Substitutions in a nanobody against a DUF3781 protein

The target is a DUF3781 domain-containing protein from Loigolactobacillus backii, and the sequence used here may be just one domain of it. The site is a helical surface flanked by loops and strands, with hydrophobic side chains lying among polar and acidic ones. Every structure and binding effect described here is computed, and none has been measured.

Target sequence: MLTQVTELGHCKGSEIKEYLQKKLSHISSLNSLKHEITNSVCYTLLVYNRINKKLKKAFTNHQIEDLVKACINDADSILKKGKNYYVNCSNPGISLTINANNYRVITANNLC

Starting nanobody, 112 residues: EVQLVESGGGLVQAGGSLRLSCVASGIDVKRSFYAWYRQPPGNERDWVATIMSRSSIYADSVKGRFTVSRDNAKNTLYLQMNSLEPEDTATYYCWDLMNNIWGQGTLVTVSS

Computed backbone of the complex, before any changes:
Amino acid sequence: MLTQVTELGHCKGSEIKEYLQKKLSHISSLNSLKHEITNSVCYTLLVYNRINKKLKKAFTNHQIEDLVKACINDADSILKKGKNYYVNCSNPGISLTINANNYRVITANNLC
Amino acid sequence: EVQLVESGGGLVQAGGSLRLSCVASGIDVKRSFYAWYRQPPGNERDWVATIMSRSSIYADSVKGRFTVSRDNAKNTLYLQMNSLEPEDTATYYCWDLMNNIWGQGTLVTVSS
């Protein structure tokens, strides 16, 4: 978790602590959002076919739900734009669009 | 062509351990997500664990007992199974999420 910091009461230690706290706060914020979305996502009957069409795959409904949860948990970024979350997984290159108010999965796209 | 071959299954006593392997060919394992599923006799396939680019997630029933890992140099996924219970008896499959490819499965039998 924390790196070794052995120097007591020095300005150097204070600067390192502040840097680590900023890093941990950012990671915690993204992880908190991942948990919020993962616990709330829902699917309309039509979205399964849309996702298969967009990704050019023939997944079952359960496979799509597993893929969506995996992408949310491994996302590089989650951006809220308008009424939607855009969940980006640069590897393997998928973006999810999820309604930020009701957590419906709207679509998925391959990232070029 | 992409192929997945599982191995390492067998008969083990309750409380024992096994490590399953899933060797991929025709793709680098680092370019996809991989999941382990299991199919108990007479039942449907159940999700066990998924390994992603930066993290892994587990079904509640195996959390703390099973560990999924990846060796990119050997192009192999592993499932380390500890503290095995008779309820873990199943055929175990690996699944390449992004390519939607399944392996043939490997049978694990846990005797009481």

Numbering runs sequentially along each chain and follows no antibody scheme. The target's helical surface presents Q63, D66, L67, A70, C71, N73 and D74. Around it lie loop residues K57, A58, F59, N91 and P92, and strand residues C89 and I94.

In the starting model, the binder's CDR1 lays F33 over the target's A70, C71, D74 and P92, while its CDR2 gathers around the target's D74. CDR3 covers the target's F59, Q63, L67, P92 and I94, and the binder's framework residue Y37 hydrogen-bonds to the target's D66. Each candidate is a single substitution in the binder, compared with the best design so far, which I call the template.

1. Applied to the template, N100S is predicted to disfavor binding. The binder's N100, in CDR3, packs against the target's F59 and hydrogen-bonds to its Q63. Serine is still polar but is shorter, and may be unable to do both jobs. The candidate has no reliable pose, so that remains an inference, and the template keeps asparagine.

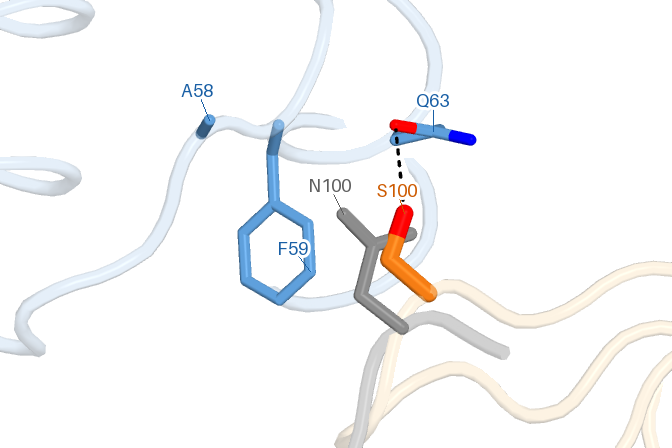
N100S near the target's A58, F59 and Q63, with the old side chain gray, the new one orange and target residues blue. The close-ups each come from a single predicted structure, whose polar contacts are dashed; the text counts only contacts that most of the models share.

2. In the N100H variant, the binder's modelled hold on the target is weaker. Histidine can donate and accept hydrogen bonds, as asparagine does, but its ring is larger and places the polar atoms differently. The model cannot position this candidate with confidence. I suspect that reaching the target's Q63 while lying against its F59 takes a particular geometry. N100 stays.

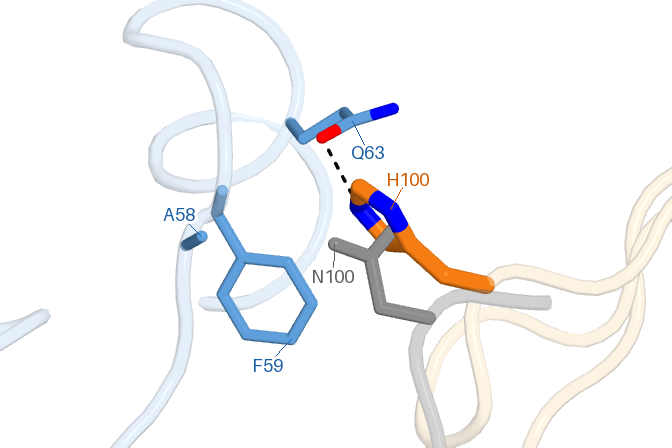
N100H beside the target's A58, F59 and Q63.

3. Scoring of K30R against the target places its predicted binding about level with the template. This CDR1 residue hydrogen-bonds to the target's N91 through its backbone, and arginine keeps that bond. Neither side chain makes a contact of its own, which probably explains why exchanging one long cation for another matters so little. The substitution is not carried forward.

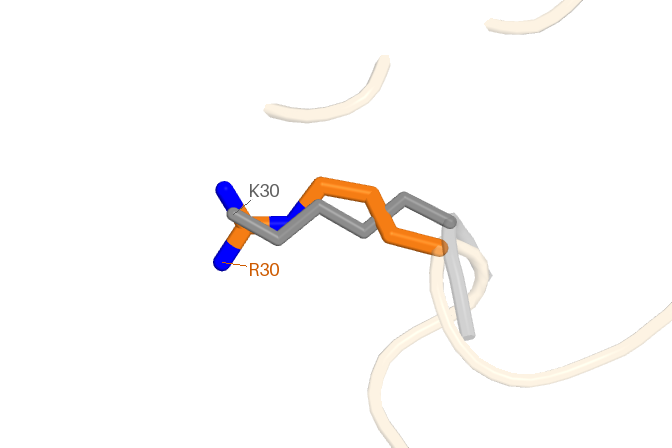
K30R, with no target residue near enough to be drawn.

4. It seems from the prediction that L97D, placed in the template, is strongly unfavorable to binding. The binder's L97, in CDR3, rests on the target's L67, a simple hydrophobic pairing. Aspartate would put a charge against that leucine, with a likely cost in shedding water and little to repay it. No dependable pose emerges, and leucine is retained.

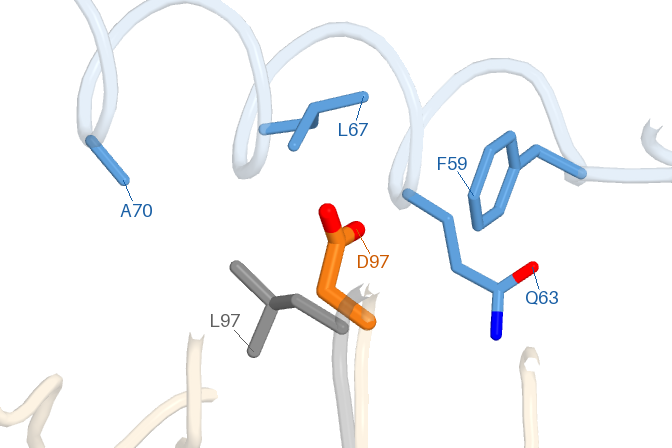
L97D laid onto the earlier design's pose, with the target's F59, Q63, L67 and A70.

5. Following F33M, the binder is expected to bind the target more weakly. Its F33 spans the target's A70, C71 and D74 on the helix and P92 in the adjoining loop. Methionine is hydrophobic too, but a flexible chain is probably a poor replacement for a broad, rigid ring across that surface. The candidate's placement is uncertain, and F33 remains.

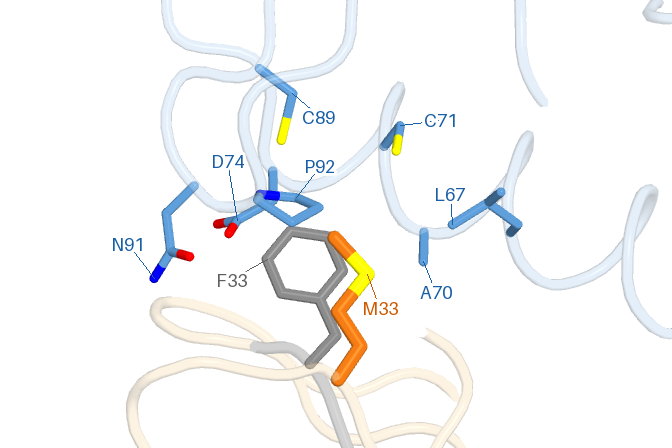
F33M among the target's A70, C71, D74 and P92.

6. My read on the model for N100D is a probable loss in affinity. Aspartate has nearly the shape of asparagine, but it lacks the amide's hydrogen-bond donor and carries a negative charge. Either difference could hurt next to the target's Q63 and F59, and without a trustworthy pose I cannot separate them. The template is unchanged.

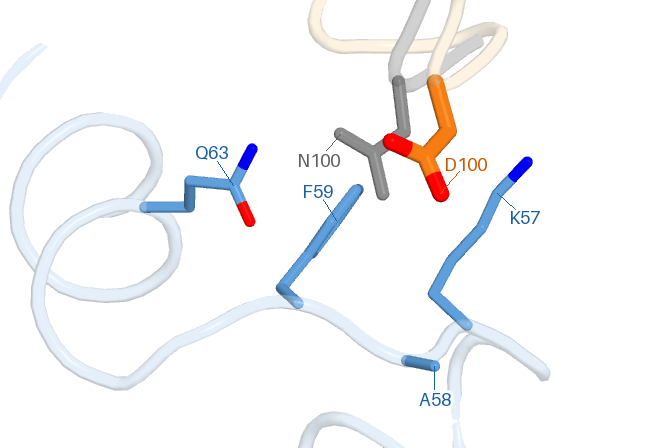
N100D with the target's K57, A58, F59 and Q63.

7. Applied to the template, M98F is roughly binding-neutral in the prediction. The binder's M98, in CDR3, packs on the target's P92 and I94, and phenylalanine does the same. The backbone hydrogen bond from this position to the target's K57 disappears, as do the bonds from the binder's S55 to the target's D74. The contacts do not explain why these losses cost so little, though the patch appears to accept either hydrophobic side chain. Methionine stays.

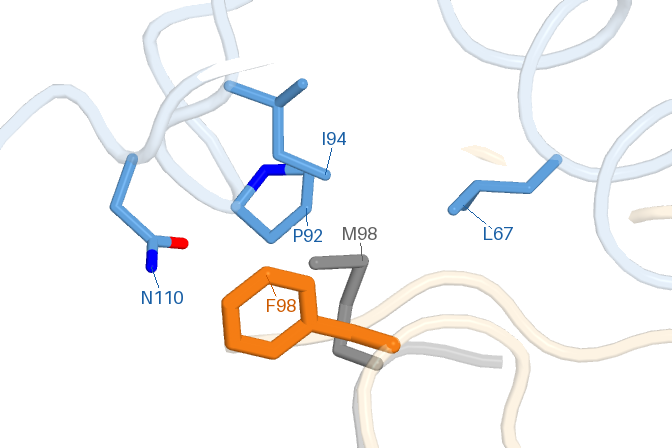
M98F near the target's L67, P92 and I94.

8. In the F33L variant, the computed hold on the target is much weaker. Leucine is branched and shorter than phenylalanine, so it may fail to bridge from the target's A70 and C71 to its P92. The model settles on no convincing arrangement. Taken with the methionine result, this suggests that hydrophobicity alone is not enough here and that the ring's size and flatness matter. F33 is kept.

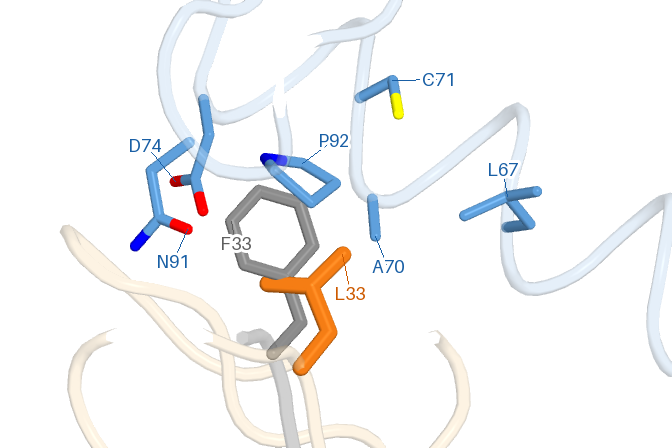
F33L with the target's A70, C71, D74 and P92.

9. Scoring of N100R puts its predicted binding far below the template. Arginine offers plenty of hydrogen-bond donors, but they sit at the end of a long, charged side chain. It would plausibly overshoot the target's Q63 or crowd its F59, where asparagine fits compactly. There is no reliable pose to check this against, and the candidate is dropped.

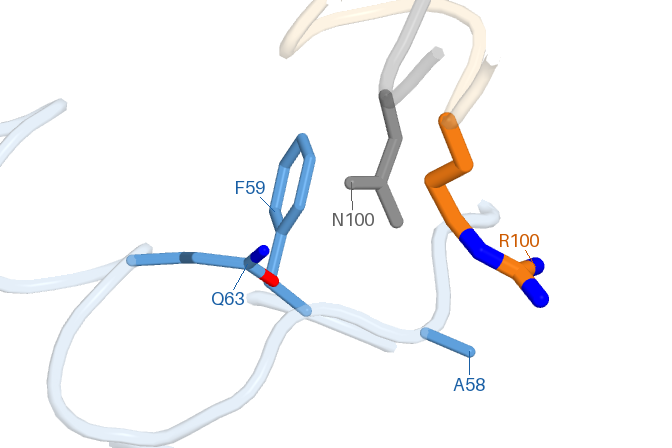
N100R beside the target's A58, F59 and Q63.

10. It seems that R54H, placed in the template, is favorable to predicted binding. The binder's R54, in CDR2, packs on the target's D76 and forms a salt bridge with it, and also hydrogen-bonds to the backbone of the target's D74 and A75. However, it lies close to a like charge, the target's K34. Histidine gives up those side-chain interactions, keeps the position's backbone bond to D74, and packs on D74 itself. My inference is that relief from repulsion, together with the new packing, outweighs the salt bridge. This candidate becomes the template.

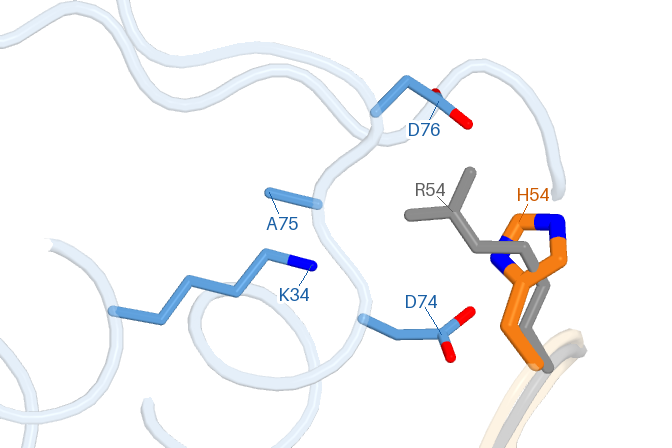
R54H among the target's K34, D74, A75 and D76.

11. Following N100D, now made in the template carrying H54, the binder is predicted to bind much more weakly. The binder's N100 still touches the target's F59 and bonds to its Q63 in this background, and aspartate again leaves the pose unresolved. Seeing a loss in both backgrounds strengthens the case for a neutral amide, though the contacts do not say why this loss is larger. Asparagine is retained.

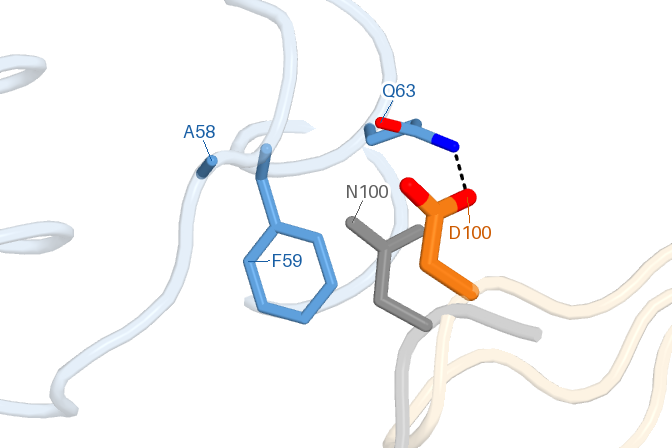
N100D in the H54 background, with the target's A58, F59 and Q63.

12. Here is my read on L97N: probably a large loss in modelled affinity. Asparagine is close to leucine in size and is uncharged, but it offers a polar amide to the target's nonpolar L67. As with aspartate, the binder cannot be placed with any assurance. Charge therefore seems not to be the whole problem, and the loss of hydrophobic contact is the likelier common cause. L97 stays.

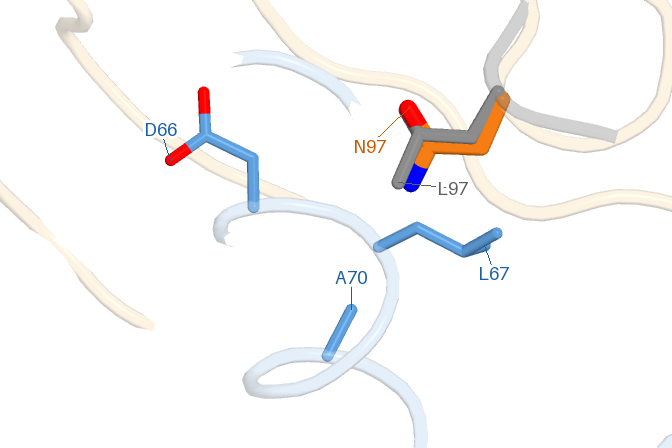
L97N laid onto the earlier design's pose, with the target's D66, L67 and A70.

13. Applied to the template, M52A disfavors binding in the calculation. In this template the binder's M52, in CDR2, packs on the target's A70 and D74, whereas alanine reaches only D74. Elsewhere, the binder's F33 picks up the target's N91, and its S55 gains a hydrogen bond to the backbone of the target's N73. Those gains apparently do not make up for the lost cover over A70, so methionine is kept.

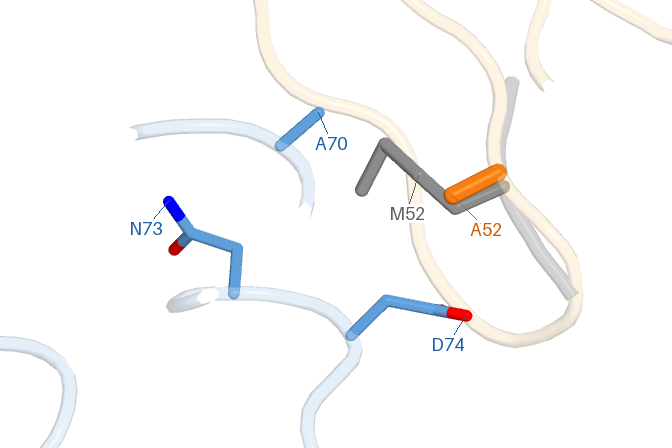
M52A against the target's A70, N73 and D74.

14. In the N100Y variant, the predicted hold on the target is far weaker. One might expect tyrosine to stack on the target's F59 and offer its hydroxyl to the target's Q63, but no credible pose results. The ring is probably too bulky for the space, with the hydroxyl too far out. Smaller, larger and charged replacements have all fared worse than asparagine, which stays.

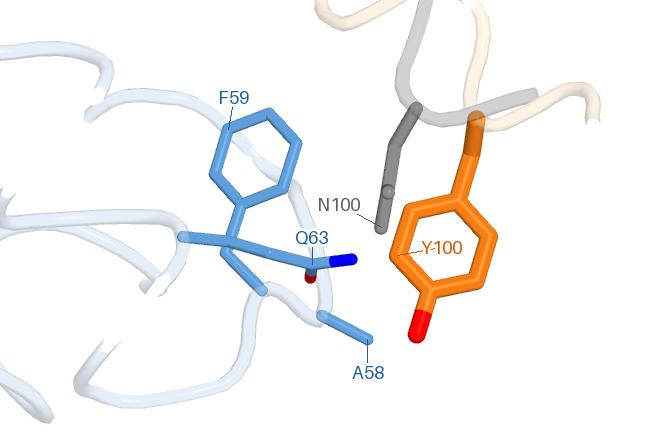
N100Y next to the target's A58, F59 and Q63.

15. Scoring of S53R places its expected binding far below the template. The binder's S53, in CDR2, hydrogen-bonds to both the side chain and the backbone of the target's N91, while its own backbone bonds to the target's D74. Arginine might seem a natural partner for that aspartate, yet the model finds no secure placement. A long, charged side chain may simply not fit between the helix and the loop. The substitution is discarded.

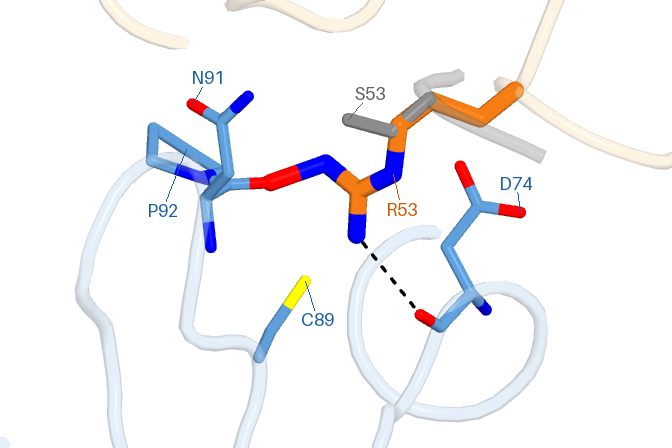
S53R among the target's D74, C89, N91 and P92.

16. It seems that S53I, placed in the template, is strongly favorable to computed binding. Isoleucine keeps the backbone bond to the target's D74 and replaces serine's hydrogen bonds to the target's N91 with packing on that residue. The backbone bond from the binder's M98 to the target's K57 is also lost. A compact hydrophobic side chain probably fills this spot better than serine, whose bonds may be worth little more than those it makes to water. Given this result, arginine's trouble was more likely length or charge than the loss of the hydroxyl. I53 joins H54 in the template.

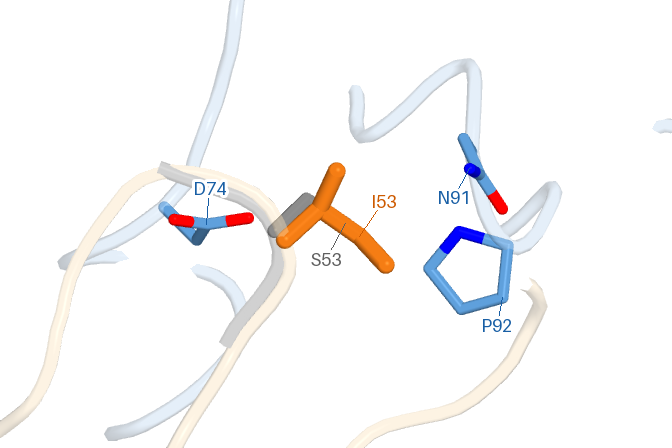
S53I beside the target's D74, N91 and P92.

17. Following L97M, the binder is predicted to bind the target more strongly. Leucine touches only the target's L67, while methionine keeps that contact and extends to the target's D66 and A70. The binder's F33 also gains packing on the target's C89. The longer, flexible side chain probably follows the helix surface better while keeping the nonpolar character that aspartate and asparagine lacked. The substitution is carried forward.

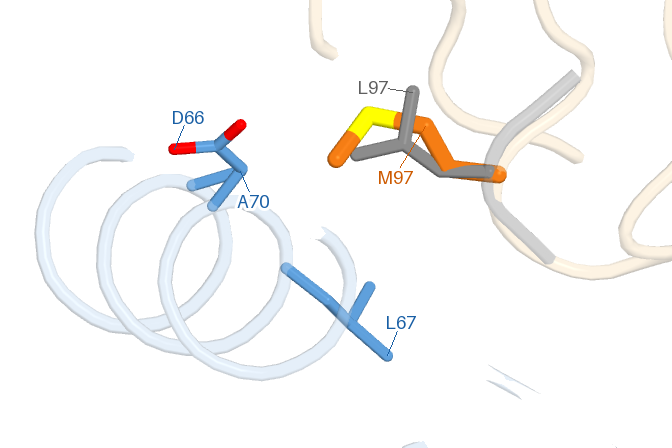
L97M along the target's D66, L67 and A70.

The best design overall carries S53I, R54H and L97M. Its predicted binding is far better than that of the starting nanobody, and its interface is modelled with confidence.

Final sequence: EVQLVESGGGLVQAGGSLRLSCVASGIDVKRSFYAWYRQPPGNERDWVATIMIHSSIYADSVKGRFTVSRDNAKNTLYLQMNSLEPEDTATYYCWDMMNNIWGQGTLVTVSS

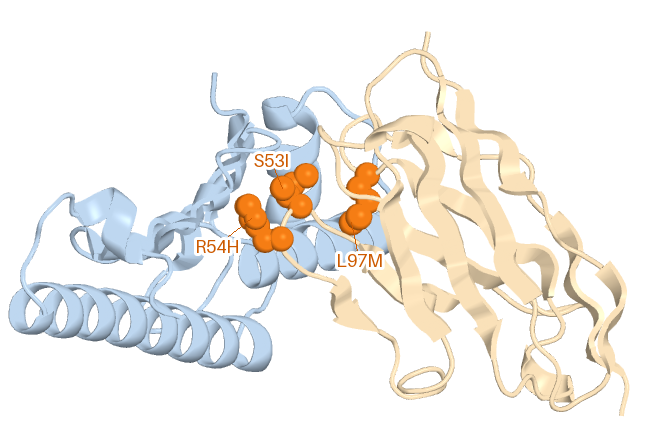
The whole final complex, with the target pale blue, the binder pale orange and the side chains that differ from the start as orange spheres.

On this target, the predictions favor broad hydrophobic cover over the helix. The binder does best with an aromatic ring at position 33, spanning the target's A70, C71, D74, C89 and P92. Methionine is favored at 52, over the target's A70 and D74, and at 97, along its D66, L67 and A70. Position 98 accepts methionine or phenylalanine against the target's P92 and I94. The binder's W95, on the target's F59 and Q63, and its I57, on the target's N73, complete the packing but were not varied.

Around the target's D74, the predictions favor keeping the backbone hydrogen bonds from binder positions 53 to 55, with isoleucine at 53 against the target's N91 and histidine at 54. At position 100 they favor asparagine, a compact neutral amide that meets both the target's F59 and its Q63. The binder's Y37 keeps its bond to the target's D66, though its importance is untested, and position 30 takes lysine or arginine about equally.

The changes to avoid, as modelled, are aliphatic replacements for the ring at 33, trimming 52 to alanine, polar or acidic residues at 97, and changes of size or charge at 100. Arginine is also disfavored at 53 and 54, despite the acidic target residues nearby.